A binder for this site has to recognize a surface built mostly from loops, where acidic side chains and backbone polar groups lie beside aromatic rings. Burying those polar groups costs them their water, so the chemical problem is to supply partners for them while fitting against the rings. The target is a B30.2/SPRY domain-containing protein from Streblomastix strix, possibly a single domain of it, and the binder is a nanobody of 124 residues. All structures here are computed, and each gain or loss in binding is a model's judgment of the interface, not a measurement.

Target sequence: MSVPTEFNVIGGLPGLGPDIMLEVLSECRLISNAVQFVGVNKKTLNIKNHARFFKIIETLNYPISIINNDPSEIVFSDIDGIMKKISKKNDEWITVSLTQILENGIWQMEAEFNNSSDWAVVGIVRDTYNIFAGAHPCLNPHHNLMVSYGMRDFRQFMGNGKIYYKGIGTLGNIAYKDNQKIKAEFDSEKGTVIFSVDGVQQPVYVRGINEKVRFFIYIYKSQTSCTIRSLKKLIAPTTKHVANEIAVQW

Starting nanobody: QVQLQESGGGLVQAGGSLRLSCAASEHLFSRSSMGWFRQAPGKEREFVAAINWDGSSTYYADSVKGRFTISRDNAKRTQYLQMSSLKPEDTAVYYCAAREGRKAYPSEEYYEYWGQGTQVTVSS

Numbering runs sequentially along each chain, without an antibody numbering scheme. The starting design binds mainly through CDR3 in the model. Its R99, R102 and K103 pair with the target's acidic D70, E73 and E92, while its E100 and E112 pair with the target's R155. Binder Y105, E109 and Y110 rest against target residues F132 to G134 and P141, and W53 of CDR2 touches target D91.

## Mutant 1: E100->F/R102->S

With these two CDR3 changes, the nanobody is predicted to bind far worse than the starting design. Binder E100 has a salt bridge to target R155 and backbone hydrogen bonds to W93 and Y220. Binder R102 pairs with E73, lies against N90 and bonds backbone to backbone with D91. The mutant cannot be placed reliably, so there are no new contacts to read. A bulky ring at 100, the lost charges or both could be responsible. The starting design remains the working design.

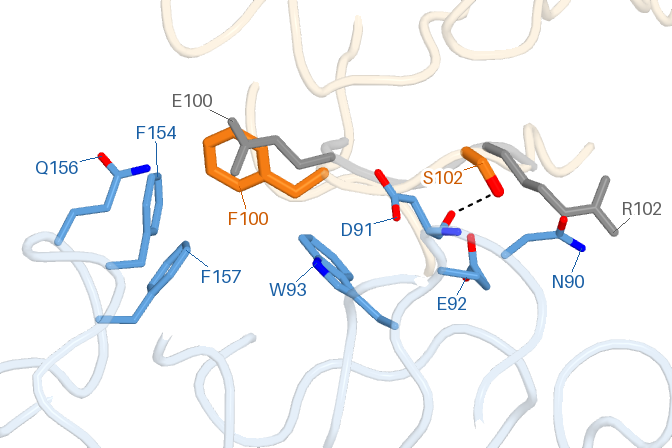
E100->F/R102->S near target N90 to W93, F154, Q156 and F157, with old side chains gray, new ones orange and target residues blue. These views use one predicted model apiece and draw its polar contacts as dashes; a bond that most other predictions lack is treated as absent in the text.

## Mutant 2: E100->G

Glycine at 100 is predicted to bind better. It gives up the salt bridge to target R155 and the backbone hydrogen bond to W93, but keeps the one to Y220. Next door, binder R99 now packs against target G134. A salt bridge need not repay the cost of desolvating and confining a glutamate, and glycine may also let the loop settle more comfortably. This mutant becomes the working design.

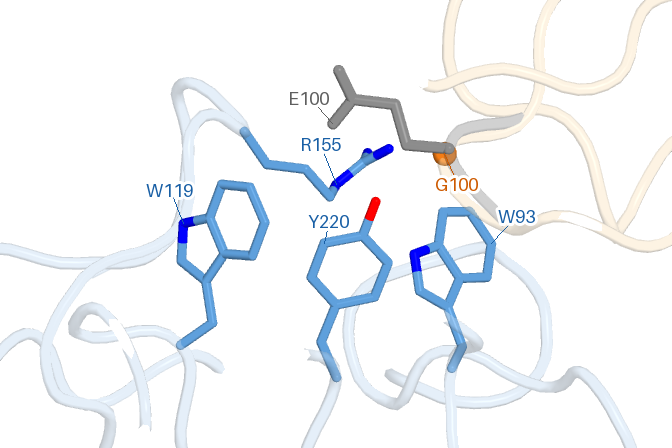
E100->G with target W93, W119, R155 and Y220.

## Mutant 3: K103->H

This CDR3 mutant is predicted to bind much worse, and it is set aside. In the working design, K103 forms salt bridges with target D70 and E73 and a hydrogen bond with S72. Histidine is shorter and mostly neutral at physiological pH, so it probably offers neither the reach nor the charge for this acidic cluster. The model finds no dependable arrangement for the complex.

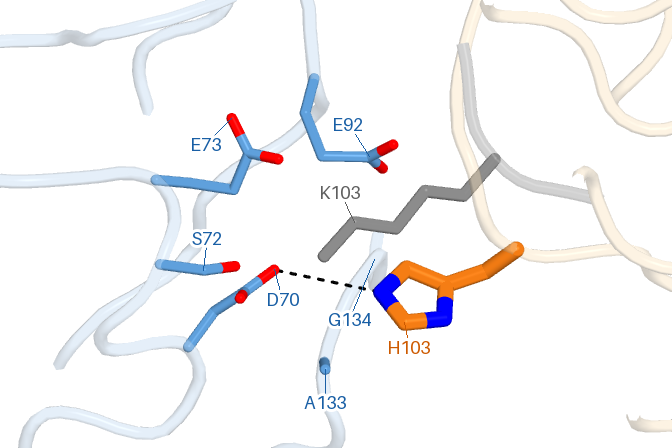
K103->H with target D70, S72, E73, E92, A133 and G134.

## Mutant 4: G101->S/S107->G

These CDR3 changes together are predicted to bind better, and both enter the working design. Binder G101 only grazes target D91 to W93 and Y220. Serine hydrogen-bonds to E92 and the backbone of W93, and sits against W93. Position 107 makes no lasting contact in either form.

Elsewhere, binder R102 gains packing and a salt bridge with target D91, binder E112 reaches F157, and binder R31 is no longer close to the like charge of target K221. The W53 contact with D91 and the G100 bond to Y220 are lost. The new hydroxyl is a plausible source of the gain, although an effect of G107 on loop shape cannot be separated from it.

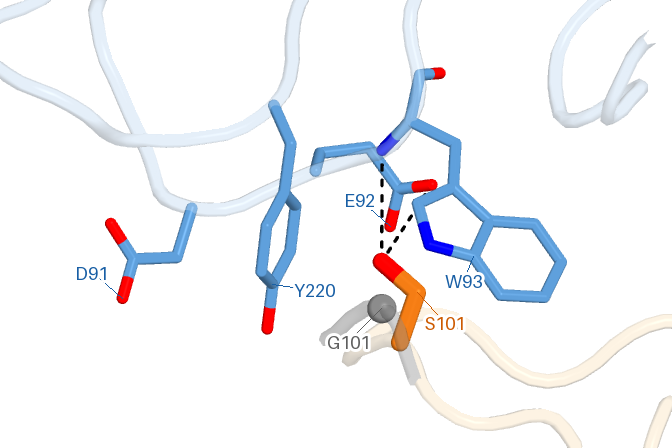
G101->S with target D91, E92, W93 and Y220.

## Mutant 5: D54->N

Predicted binding is about the same. Neither aspartate nor asparagine at this CDR2 position holds a contact with the target, which fits the indifference to charge. The working design keeps D54.

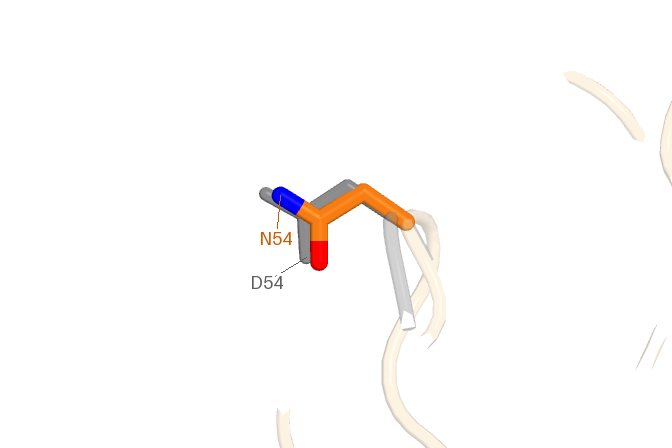
D54->N, with no target residue near enough to be drawn.

## Mutant 6: G100->S/R102->S

The double serine mutant is predicted to bind worse and is not kept. Where binder G100 only brushes W93 and Y220, S100 hydrogen-bonds to target R155 and, through its backbone, to W93. S102 trades the arginine's packing and salt bridge with target D91 for hydrogen bonds to the D91 backbone. Binder R31 picks up a salt bridge with D91, and E112 packs against W93.

With so much gained, the contacts do not readily explain the decline. Position 100 may prefer to have no side chain, or serine may cover D91 too poorly at 102.

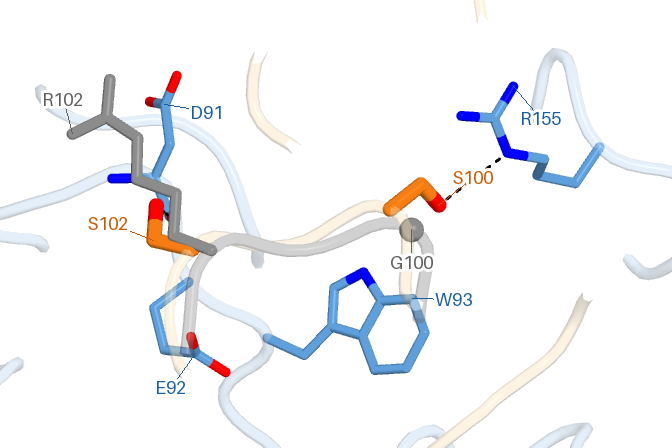
G100->S/R102->S with target D91, E92, W93 and R155.

## Mutant 7: R31->H/R99->K/S101->L/R102->Y

One CDR1 change and three in CDR3 give a nanobody predicted to bind far worse, so the working design stands. Binder R31 is only at the fringe of target W119 and Y220, but R99 pairs with E92, lies against W93 and G134, and hydrogen-bonds to the G134 backbone. Lysine keeps that charge without the flat guanidinium group. Leucine lacks the hydroxyl of S101, and tyrosine cannot reproduce the R102 salt bridge to D91. No trustworthy complex emerges, and the loss cannot be assigned to any one change.

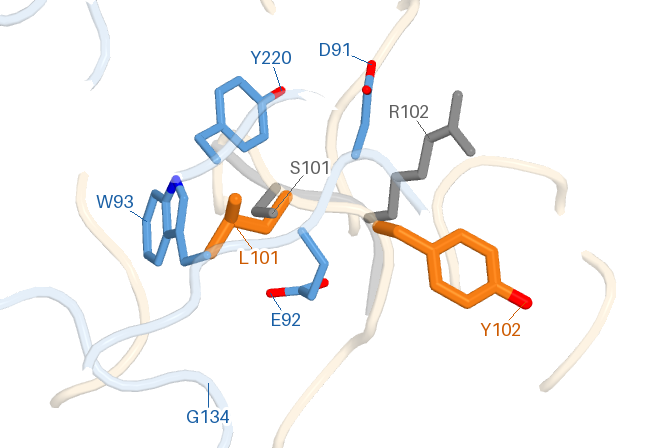
S101->L and R102->Y, overlaid on the earlier design's pose, with target D91, E92, W93, G134 and Y220.

## Mutant 8: L28->Y/M34->F/R102->N/E109->I

This combination is predicted to bind better, and all four changes are carried forward. In CDR3, N102 loses the salt bridge to target D91 but still packs against it, hydrogen-bonds to its backbone and makes a backbone bond to E92. Binder E109 only skims target F132 and L139 to H142, whereas I109 packs against F132 and P141, a ring pair well suited to a nonpolar side chain.

CDR1 positions 28 and 34 have no steady target contact before or after. Binder R31, however, now rests on W119 and hydrogen-bonds to Y220, and G100 bonds to W93 through its backbone. The credit belongs to the set, though it shows that a positive charge at 102 is dispensable in this context.

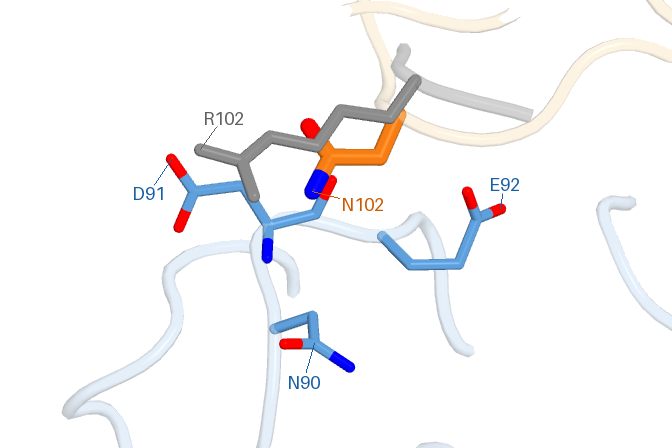
R102->N with target N90, D91 and E92.

## Mutant 9: S101->R

Arginine at 101 is predicted to bind far worse, and serine stays. In the working design, S101 nestles against target E92 and W93, hydrogen-bonding to E92 and to the backbones of D91 and W93. The nearby acids might seem to invite arginine, but the mutant has no convincing bound position. The space is probably too tight for so long a side chain.

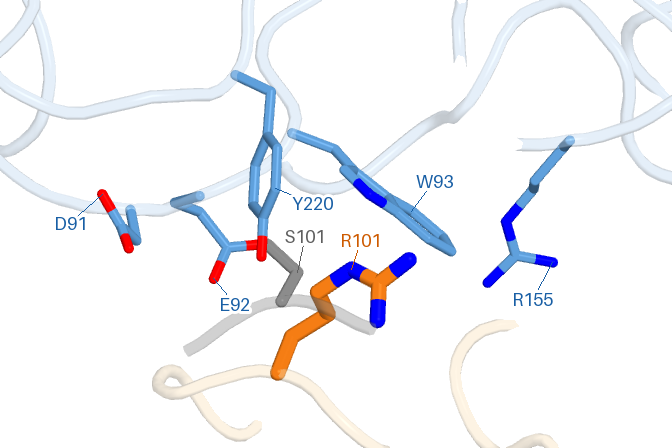
S101->R with target D91, E92, W93, R155 and Y220.

## Mutant 10: Y105->N

A large loss follows this CDR3 change: the mutant is predicted to bind much worse and is dropped. Binder Y105 lies against target G134, where the absence of a side chain leaves backbone open to a flat ring. Asparagine probably cannot cover that surface, or may fail to support the loop as tyrosine does. The model leaves the new complex undefined.

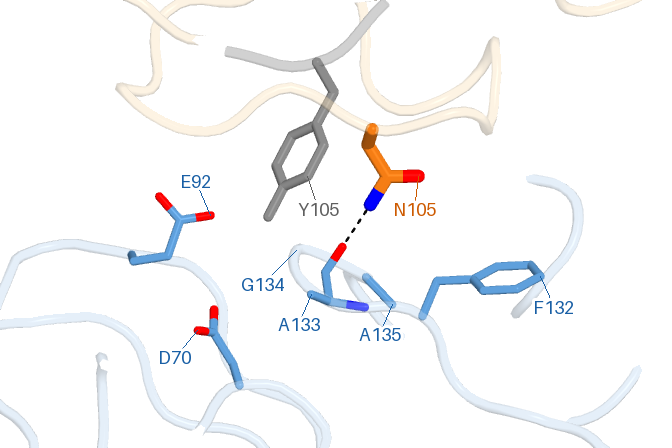
Y105->N with target D70, E92 and F132 to A135.

## Mutant 11: S101->D/Y105->S

This pair is predicted to bind far worse, again without a reliable placement. Aspartate would put a negative charge where binder S101 bonds to target E92 and lies near D91. Serine at 105 removes the ring from G134, as asparagine does in the previous mutant. Either could suffice, and neither is kept.

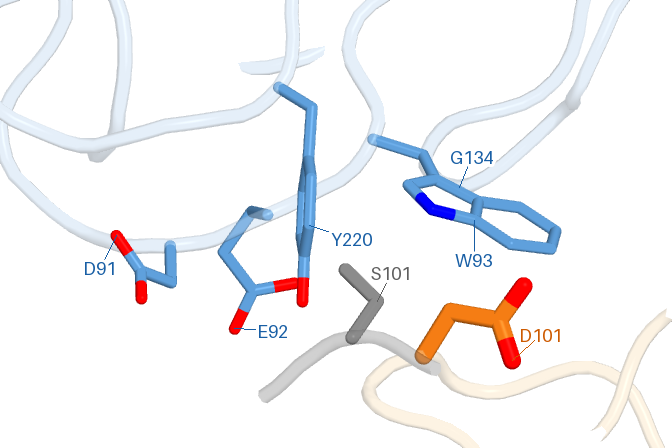
S101->D with target D91, E92, W93, G134 and Y220.

## Mutant 12: S101->T/K103->P/Y105->D/E112->D

With four CDR3 contacts altered, the nanobody is predicted to bind far worse than the working design, which is retained. Threonine adds a methyl group beside target E92 and W93. Proline removes the K103 charge from D70 and E73 and constrains the backbone. Aspartate replaces the ring on G134, and at 112 it shortens a side chain that pairs with R155 and packs against W93 and L139. The complex is too uncertain to tell these effects apart.

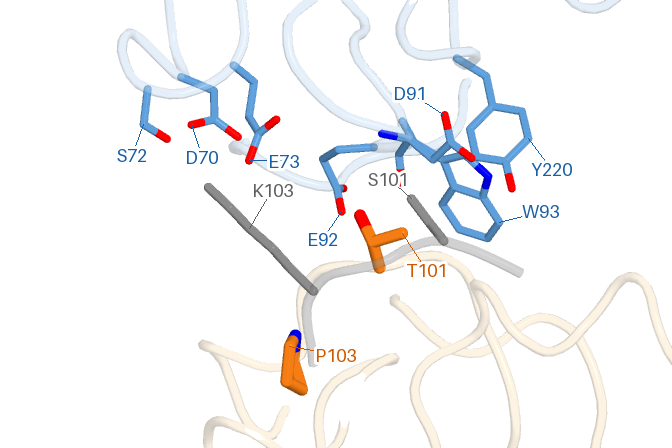
S101->T and K103->P, overlaid on the earlier design's pose, with target D70, S72, E73, D91 to W93 and Y220.

## Mutant 13: S101->T/Y113->F

Although both changes are conservative, this mutant is predicted to bind much worse and is not adopted. Binder T101 packs against target E92, W93 and Y220 but makes none of serine's hydrogen bonds. Binder G100 also loses its backbone bonds to W93 and Y220, and R31 leaves W119, while W53 regains D91. At the end of CDR3, Y113 has only a faint contact with target R155, and F113 has no steady one. The extra methyl group at 101 plausibly pushes the loop out of register, though a contribution from F113 is not excluded.

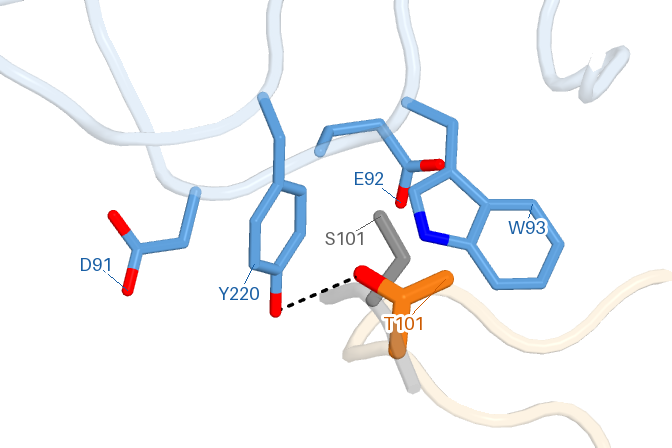
S101->T with target D91, E92, W93 and Y220.

## Mutant 14: R99->D/Y110->F

These CDR3 changes are predicted to bind far worse, leaving the working design as it is. Aspartate reverses the charge that binder R99 presents to target E92, and is probably too short to reach across W93 and G134. F110 keeps the ring that Y110 lays against G134 and loses only the hydroxyl. The charge reversal is the likelier cause, but the changes are not separated and the model gives no credible complex to inspect.

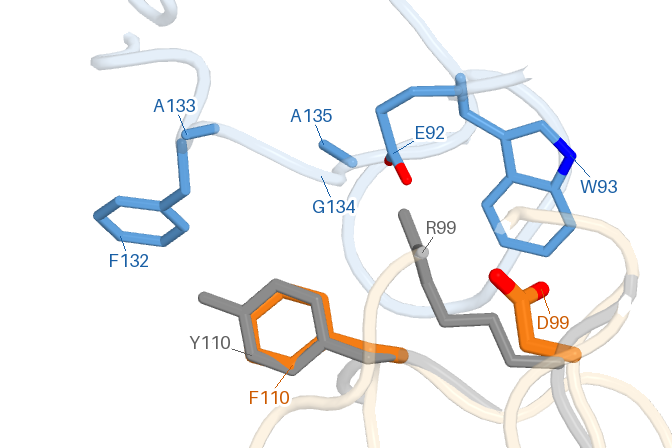
R99->D/Y110->F, overlaid on the earlier design's pose, with target E92, W93 and F132 to A135.

## The resulting design

The best design is mutant 8, which carries L28->Y/M34->F/E100->G/G101->S/R102->N/S107->G/E109->I relative to the start. It is predicted to bind far better than the starting nanobody, and its interface is modelled with confidence.

Final sequence: QVQLQESGGGLVQAGGSLRLSCAASEHYFSRSSFGWFRQAPGKEREFVAAINWDGSSTYYADSVKGRFTISRDNAKRTQYLQMSSLKPEDTAVYYCAARGSNKAYPGEIYYEYWGQGTQVTVSS

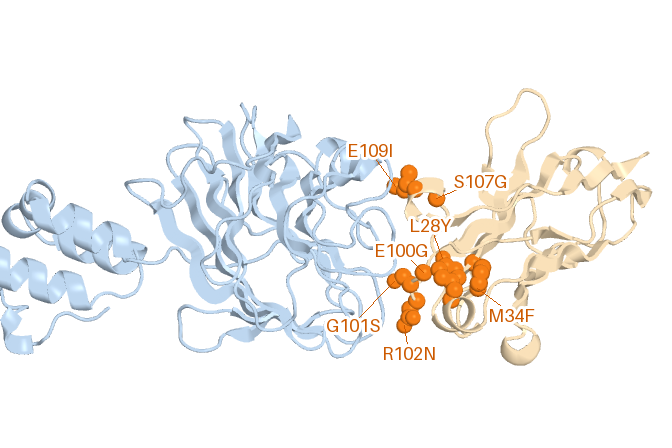
The whole final complex, with the target pale blue, the binder pale orange and side chains that differ from the start as orange spheres.

## What this target wants

The predictions favor a CDR3 that fits closely along target D91 to W93, with glycine at binder position 100, serine at 101 and asparagine at 102 providing hydrogen bonds, many of them involving backbone. On either side sit long cationic side chains: R99 for target E92, W93 and G134, and K103 for the D70, S72 and E73 cluster.

The favored design also lays Y105 and Y110 against target G134, I109 against F132 and P141, and E112 against W93, L139 and R155, while R31 in CDR1 reaches W119 and Y220. Single changes support the choices at 100, 101, 103 and 105. The others rest on modelled contacts and combined changes.

The predictions argue against enlarging S101, since every mutant with a bigger side chain there fares far worse. They also disfavor replacing K103 with a shorter, mostly neutral residue, removing the ring at 105 and, less certainly, placing an acid at 99. A salt bridge is not worth keeping for its own sake: at position 100, having no side chain is predicted to bind better than pairing with R155.